How does a binder grip a surface that is both greasy and charged? This site on RelE, a bacterial addiction module toxin, sets valines, leucines and a tryptophan on its strands beside loops rich in arginine. A partner has to cover the nonpolar parts without stranding the polar groups around them.

The target sequence is: MRLEWTCPAINDLKSAGDYVAKDNPGAAKHMAERVWEAVEYLADYPNMGRPGRVAQTRELVISGTPFIAVYWVTGGIVQILRILHHARRWP

The starting binder, a nanobody, is: EVQLVESGGGLVQPGRSLTLSCAASGFTFYGAINGWYRQAPGKQRELVAAIYDGATKYADSVKGRFTISRDNAKNSIYLQMNSLRPEDTALYYCAASRDFDIDNIYWGQGTQVTVSS

In silico complex, binder last:
């Protein structure tokens, strides 16, 4: 499948990276690489995320980061809508 | 106070077209995730179409026939419904959410679309 990022999702990743980089530039790079890598798997495995809080979306928890990717799948395209800080998930 | 008001429903013959409109007051569609949902008698409410920032998603049953759009100047969203079928008969709802949070979703009252010979 094709993978597309919305402008809000790109801005989310940039903002998260800038925030982390204030204290630790290396951690910011590592986080960005983790996010990019995890999101790229959705092109091959579009259903690996869980159903999102908004019914038409799915959410991928990005291991090793505090972030989730909010996305949807339509017309053979995975569209990344947001990269959000996942404050809490209960077991 | 938030209000979403749908209009444009009605009774039409199969193969015809309708345009649904939803105007918002107390809420701005720009920057929100917006959509059209429908509920037929005895069925669960289902997504018809959604729009976020310019990205769109359609239910498989309407893809190629329906088009969602947003007019920021009029603070409105639209659903253009072409090639209508009896299976499209339902109560159609406009819906919007600010932050992908289902607990803050706003709904309109609904507008009836009936497709019958």
């Amino acid at each position: 499948m094709r993978l597309e990022w919305t402008c809000p999702a790109i801005n989310d990743l940039k903002s998260a990276g800038d925030y982390v980089a204030k204290d630790n530039p290396g951690a910011a790079k590592h986080m960005a690489e983790r996010v990019w890598e995890a999101v790229e798997y959705l092109a091959d495995y579009p259903n690996m995320g869980r159903p999102g809080r908004v019914a038409q979306t799915r959410e991928l928890v990005i291991s090793g980061t505090p972030f989730i990717a909010v996305y949807w799948v339509t017309g053979g395209i995975v569209q990344i809508l947001r990269i959000l800080h996942h404050a809490r998930r209960w077991p | 106070e938030v209000q979403l008001v749908e209009s444009g429903g009605g009774l039409v013959q199969p193969g015809r077209s309708l345009t649904l409109s939803c105007a918002a007051s107390g809420f701005t569609f720009y920057g929100a995730i917006n959509g059209w949902y429908r509920q037929a008698p005895g069925k669960q409410r289902e997504l018809v179409a959604a729009i976020y920032d310019g990205a769109t998603k359609y239910a498989d049953s309407v893809k190629g026939r329906f088009t969602i759009s947003r007019d920021n100047a009029k603070n409105s969203i639209y659903l253009q419904m072409n090639s209508l079928r009896p299976e499209d008969t339902a109560l159609y709802y406009c819906a919007a959410s600010r932050d992908f949070d289902i607990d803050n979703i706003y709904w309109g009252q609904g507008t009836q679309v009936t497709v019958s010979s």

Every structure and outcome here comes from computation, and none from measurement. Residues are numbered sequentially along each chain, without an antibody scheme, and mutations are always in the binder. Each variant is made from the best design so far and compared with it.

The first variant changes Tyr52 to Phe, Ala55 to Arg and Phe100 to Thr. In CDR2, Tyr52 rests on RelE's Pro8, Leu81 and Arg82, while Ala55 only grazes the target. In CDR3, Phe100 covers a patch including RelE's Val54, Val70 and Leu81. Is the combination predicted to enhance affinity, reduce it or leave it alone?

It reduces predicted affinity greatly. Arg55 forms a salt bridge with the target's Glu4 and Phe52 keeps the old contacts, but Thr100 finds no steady partner. Uncovering the hydrophobic patch is a plausible cause, though the mutations cannot be separated.

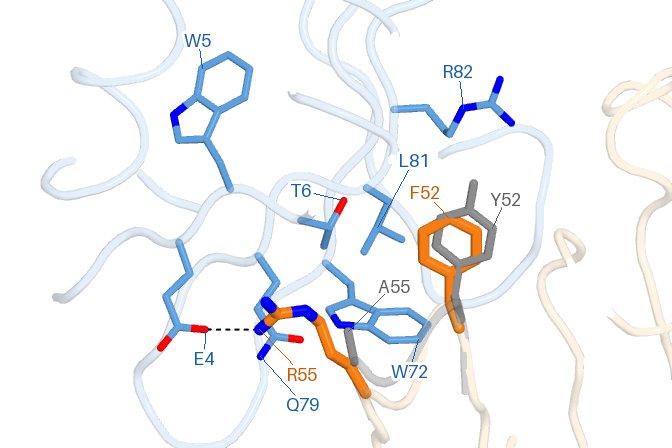
Tyr52 to Phe and Ala55 to Arg, with old side chains gray, new ones orange, and target residues including Glu4, Trp72 and Leu81 blue. Each close-up shows one of several predicted models, with close polar atoms joined by dashes; a bond that most other predictions lack is treated as absent in the text.

Back in the starting design, Ala55 skims RelE's Trp72 and Gln79, and Asp101 in CDR3 hardly reaches its Val54. Does changing Ala55 to Thr and Asp101 to Lys do anything to binding?

Yes, it weakens predicted binding. Thr55 leans on the target's Gln79, and Lys101 merely brushes its Pro91. A positive charge may be unwelcome near so many arginines.

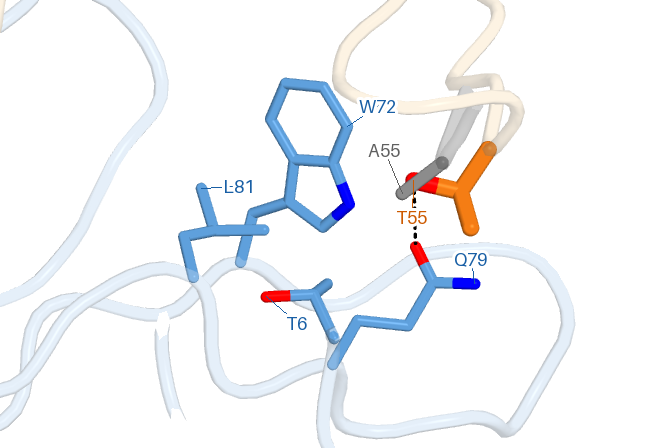
Ala55 to Thr, beside target Thr6, Trp72, Gln79 and Leu81.

Lys57 in CDR2 lies against RelE's Gln56, Trp72 and Thr74 and hydrogen-bonds to the backbone of its Val73. Good or bad for binding: Lys57 to Arg?

Good, by prediction, and this becomes the best design so far. Arg57 keeps the backbone bond and adds a hydrogen bond to the target's Gln56. Its flat guanidinium group may also suit the target's Trp72 better than lysine's compact charged tip does.

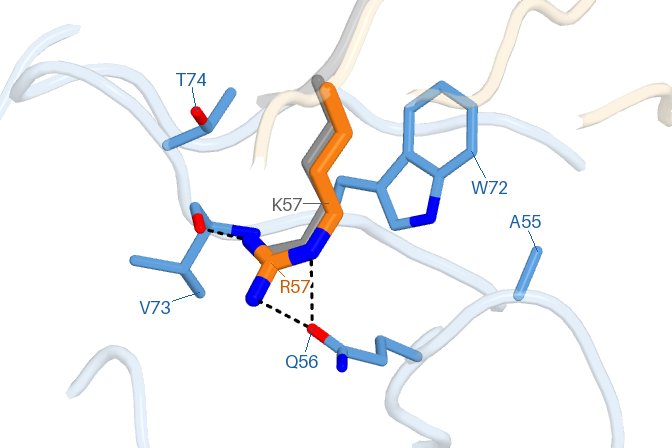
Lys57 to Arg, among target Gln56, Trp72, Val73 and Thr74.

Now take Arg57 to Lys, Arg98 to Glu and Asp101 to Ala. Arg57 holds RelE's Gln56 and Trp72, whereas in CDR3 Arg98 has no steady contact and Asp101 only faint ones. Is this affinity-enhancing, affinity-reducing or neutral?

Affinity-reducing, in the model. Lys57 still reaches the target's Trp72, but the binder's Ile33 and Leu47 lose some packing. That fits a preference for arginine over lysine, although the other mutations may contribute.

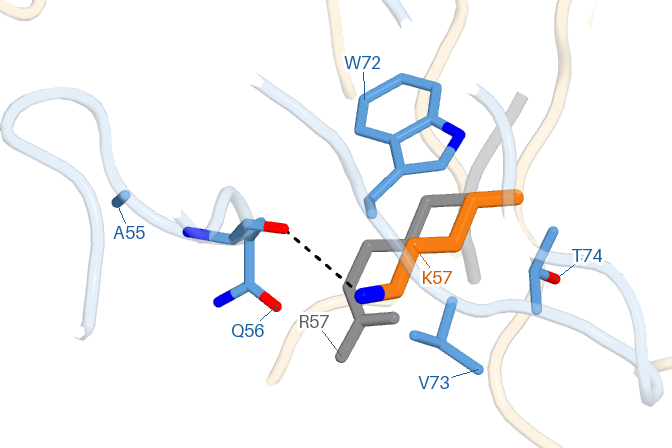
Arg57 to Lys, near target Gln56, Trp72 and Thr74.

With Arg57 retained, the binder's Ala55 sits against RelE's Trp72, Asp101 remains marginal, and Asn104 in CDR3 has no lasting contact. Do Ala55 to Met, Asp101 to Thr and Asn104 to Trp affect binding at all?

Yes, they are predicted to weaken it sharply. Met55 spreads over the target's Glu4, Trp5, Thr6 and Gln79, and Trp104 meets its Val54 and Ala55, while the binder's Ile33, Leu47 and Ile105 lose contacts with that same loop. The bulkier side chains may be displacing a better fit.

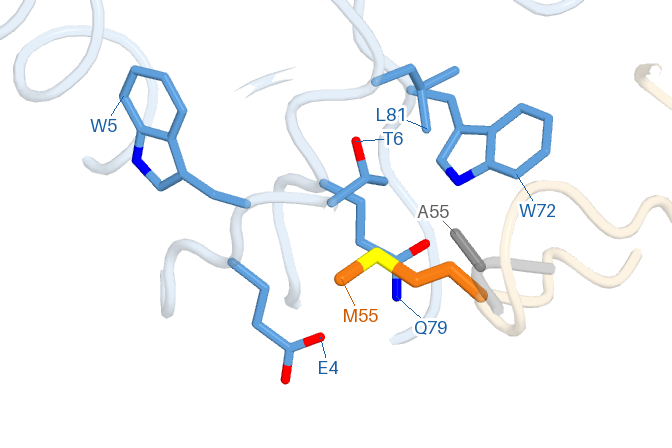
Ala55 to Met, with target Glu4, Trp5, Thr6 and Gln79.

Tyr52 touches RelE's Pro8, Trp72, Leu81 and Arg82, Phe100 covers the patch around its Val70, and Asp101 just skims its Val54 and Arg89. Good or bad: Tyr52 to Phe, Phe100 to Trp and Asp101 to Tyr?

Good for predicted binding, and all three are carried forward. Phe52 adds the target's Thr6, and Trp100 extends to its Leu84. Tyr101 settles against RelE's Arg53, Leu84, Arg88 and Arg89 and hydrogen-bonds to the backbone of its His85, Arg88 and Trp90. A ring tipped with a hydroxyl seems well matched to this loop, though the gain belongs to the trio.

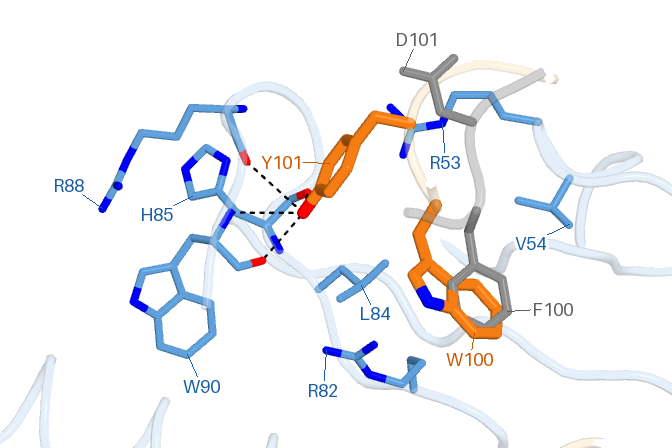
Phe100 to Trp and Asp101 to Tyr, with target Arg53, Val54, Leu84, His85, Arg88 and Trp90.

Consider Ile33 to Val, Thr56 to His and Tyr101 to Ile. Ile33 in CDR1 and Thr56 in CDR2 both graze RelE's Trp72, while Tyr101 holds the loop around its Arg88. Would you expect affinity to rise, fall or hold?

Computed affinity falls steeply. Val33 gains packing on the target's Val54 and Trp72, but Ile101 offers only a bond from its backbone to the target's Arg53. The binder's Asp99 also loses a salt bridge with RelE's Arg89. Removing the tyrosine probably does most of the harm.

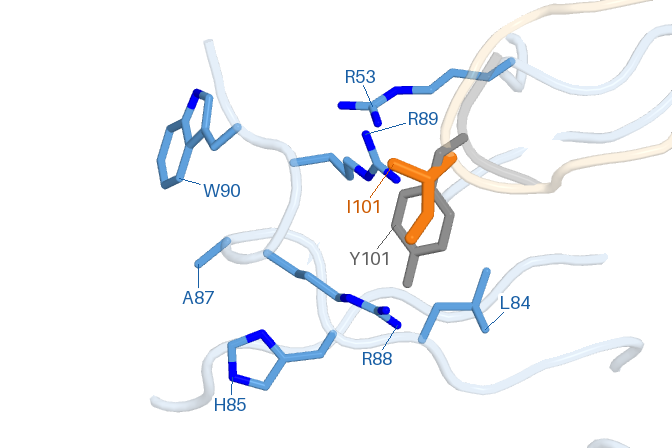
Tyr101 to Ile, beside target Arg53, Leu84, Arg88 and Arg89.

The binder's Thr56 lies at the fringe of RelE's Trp72, Thr74 and Gln79. Does Thr56 to Ile, alone, do anything to binding?

Not really: it is predicted to be neutral, and threonine stays. Ile56 makes the same glancing contacts, so this position probably sits too far out for added hydrophobicity to matter.

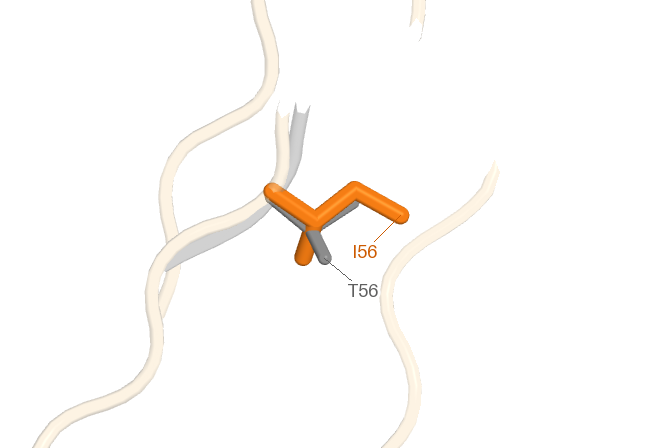
Thr56 to Ile, with no target residue close enough to be drawn.

Arg57 now bonds to the backbone of RelE's Gln56 and rests on its Trp72 and Thr74. In CDR3, Ile102 brushes the target's Arg53 and Arg89, and Ile105 its Ala55. Good or bad: Arg57 to Asn, Ile102 to Ser and Ile105 to Glu?

Very bad, as modelled. Asn57 keeps the packing and bonds to the target's Thr74 instead, while Ser102 and Glu105 stay peripheral. The binder's Phe52 and Trp100 lose a little packing, but the contacts do not readily explain so large a drop.

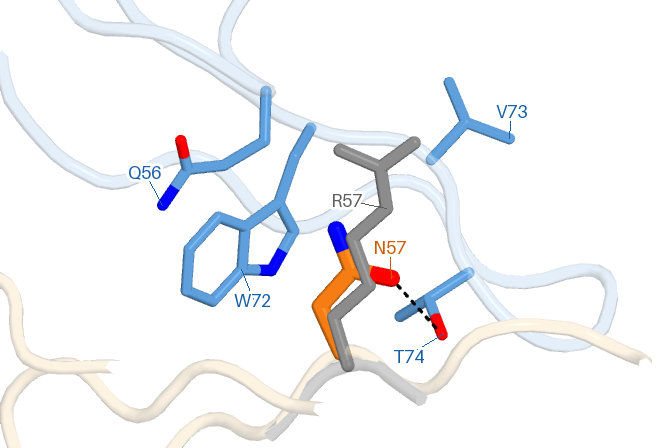
Arg57 to Asn, with target Gln56, Trp72, Val73 and Thr74.

In CDR3, Asp99 pairs with RelE's Arg89, and Tyr101 bonds to the backbone of the same loop. How would you categorise Asp99 to Gly with Tyr101 to Met: enhancing, reducing or neutral?

Strongly affinity-reducing, by prediction. No reliable arrangement of the complex emerges, so new contacts cannot be described. Glycine cannot form the salt bridge and methionine has no hydroxyl, which may leave the loop unheld.

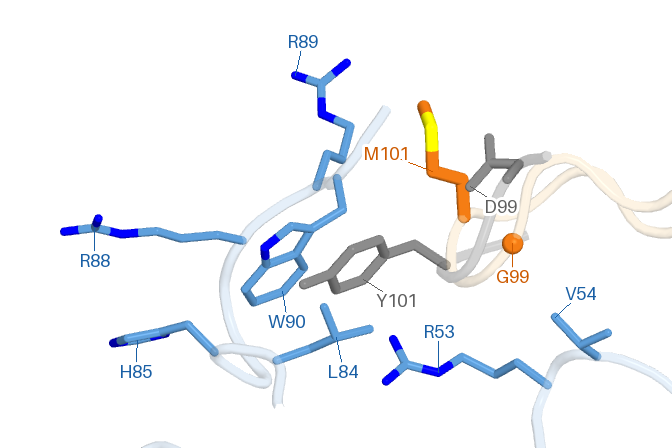
Tyr101 to Met and Asp99 to Gly, with target Arg53, Leu84, Arg88, Arg89 and Trp90.

Ala50 in CDR2 touches RelE's Trp72, as does Arg57, which also bonds to the target's Gln56 backbone. Do Ala50 to Met and Arg57 to Asn change binding at all?

Not really: predicted binding is about the same, and neither is kept. Met50 reaches the target's Gln56 as well as Trp72, and Asn57 again bonds to its Thr74. Unless methionine is compensating, asparagine is tolerated, which points to the isoleucine replacements as the trouble in the earlier Asn57 variant.

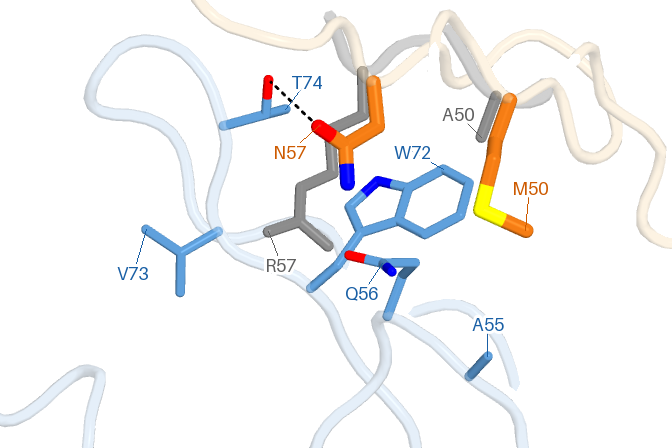
Arg57 to Asn and Ala50 to Met, near target Gln56, Trp72 and Thr74.

Tyr101 lays its ring against RelE's Leu84 and neighbouring arginines while bonding to the loop backbone. Serine also carries a hydroxyl. Good or bad for binding: Tyr101 to Ser?

Bad, and by a wide predicted margin. Ser101 scarcely meets the target, and the binder's Asp99 loses its salt bridge. This single mutation isolates the tyrosine's importance: the ring apparently supplies both packing and the reach that delivers the hydroxyl.

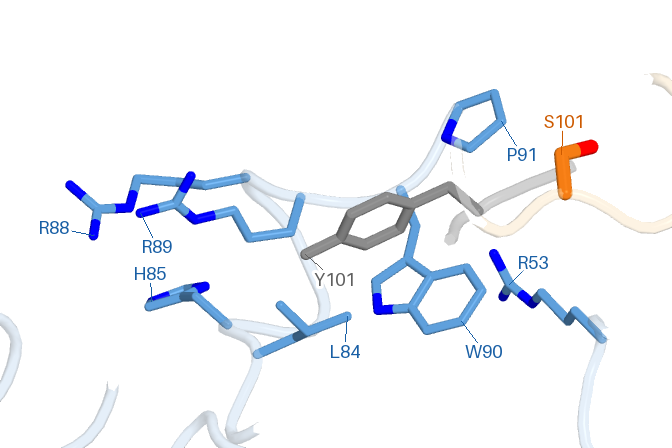
Tyr101 to Ser, with target Arg53, Leu84, His85, Arg88 and Trp90.

Suppose we change Asp99 to Tyr, Trp100 to Leu and Tyr101 to Ser. Trp100 covers RelE's Val54, Val70, Leu81, Arg82 and Leu84, and its two neighbours hold the target's Arg89 loop. Is affinity enhanced, reduced or unchanged?

Much reduced, in the prediction. Tyr99 takes over part of the hydrophobic patch and hydrogen-bonds to the target's Glu59 and Arg53 backbone, but Leu100 and Ser101 are left almost idle. One relocated ring seemingly cannot replace two.

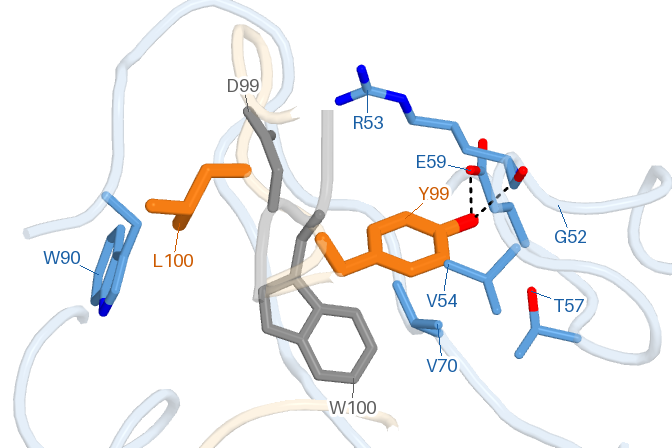
Asp99 to Tyr and Trp100 to Leu, among target Arg53, Val54, Glu59 and Val70.

In CDR2, Asp53 rests on RelE's Pro8 and Tyr58 grazes its Thr74, while Tyr101 in CDR3 grips the target's loop backbone. Do Asp53 to Pro, Tyr58 to Met and Tyr101 to Val make any difference?

Yes, modelled binding is far weaker. Pro53 and Met58 keep their predecessors' contacts, whereas Val101 retains only packing on the target's Arg89. The likeliest reason is that valine is short and its side chain cannot hydrogen-bond.

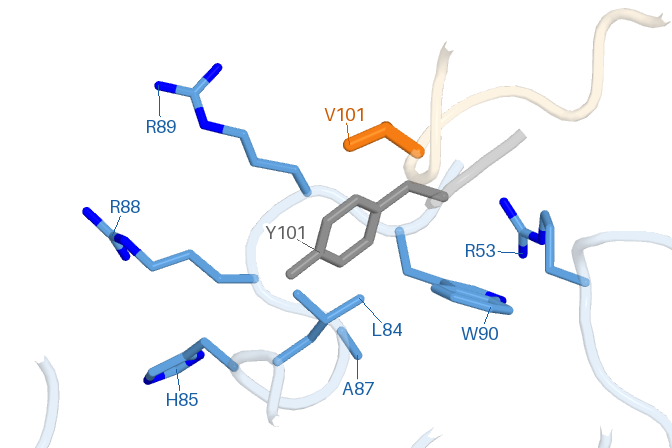
Tyr101 to Val, beside target Leu84, His85, Arg88, Arg89 and Trp90.

Ile33 only skims RelE's Val54, Thr57, Trp72 and Leu81, and Asp103 in CDR3 sits loosely by its Arg53 and Ala55. Good or bad: Ile33 to Leu with Asp103 to Gly?

Good, as computed, and the pair joins the best design so far. Leu33 nestles against the target's Val54 and Trp72, although the binder's Phe52 and Trp100 shed some packing. Gly103 stays marginal. Leucine's branching may fit better, or glycine may relax CDR3, and this variant cannot tell us which.

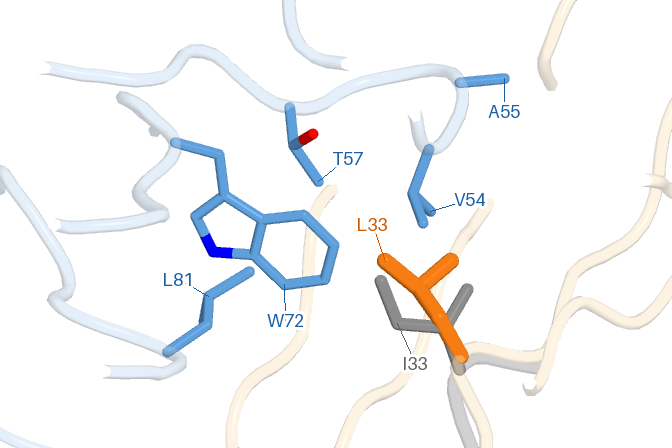
Ile33 to Leu, with target Val54, Thr57, Trp72 and Leu81.

In this new background, Asp53 still touches RelE's Pro8, Arg57 its Gln56, Trp72 and Thr74, and Tyr101 its Arg88 loop. Are Asp53 to Leu, Arg57 to Asn and Tyr101 to Trp together enhancing, reducing or neutral?

They reduce predicted affinity severely. Leu53 and Asn57 preserve the packing, though the bond to the target's Gln56 goes. Trp101 lies on the loop and bonds to the backbone of RelE's Arg88, but not its His85 or Trp90. With the caution due to a triple mutation, aromatic bulk alone seems insufficient here.

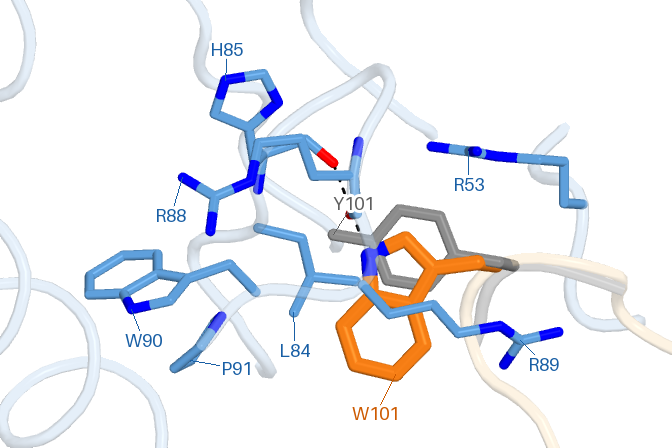
Tyr101 to Trp, among target Leu84, His85, Arg88, Arg89 and Trp90.

Arg57 combines its bond to RelE's Gln56 backbone with packing on the target's Trp72 and Thr74. Does Arg57 to Leu do anything to binding?

Not really: the prediction is neutral, and arginine stays. Leu57 loses the hydrogen bond but keeps the packing, suggesting that covering this surface matters more than charge in the present design.

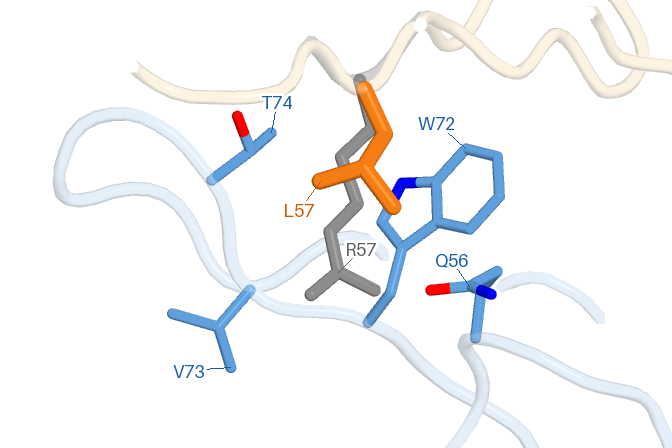
Arg57 to Leu, beside target Gln56, Trp72, Val73 and Thr74.

The best design overall carries Ile33 to Leu, Tyr52 to Phe, Lys57 to Arg, Phe100 to Trp, Asp101 to Tyr and Asp103 to Gly. It is predicted to bind far better than the start, with a confidently modelled interface.

Its sequence is: EVQLVESGGGLVQPGRSLTLSCAASGFTFYGALNGWYRQAPGKQRELVAAIFDGATRYADSVKGRFTISRDNAKNSIYLQMNSLRPEDTALYYCAASRDWYIGNIYWGQGTQVTVSS

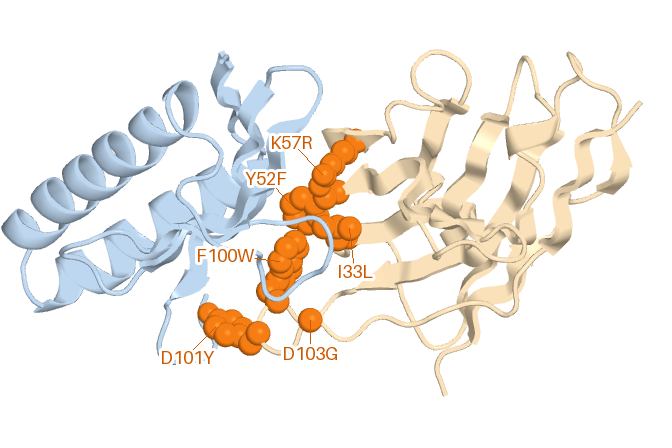
The whole final complex, with the target pale blue, the binder pale orange and side chains that differ from the start as orange spheres.

So what does RelE want from a binder? Above all, the predictions favor tyrosine at binder position 101, where it packs against the target's Leu84, Arg88 and Arg89 and bonds to the nearby backbone. Beside it they favor a large aromatic at 100, over the target's Val54 and Val70, and an aspartate at 99 facing its Arg89, though neither is tested alone.

Around RelE's Trp72 and Pro8, the favored design offers close nonpolar packing from Leu33, Ala50 and Phe52, while framework residues Tyr37 and Leu47 meet the target's Gln56. Binder position 57 seems to need a side chain that covers the target's Trp72: arginine outperforms lysine, and leucine does about as well as arginine.

The predictions argue against replacing Tyr101, even with another ring or another hydroxyl. More tentatively, since these mutations come in groups, they discourage shrinking binder position 100, enlarging position 55, and making Ile102 and Ile105 polar.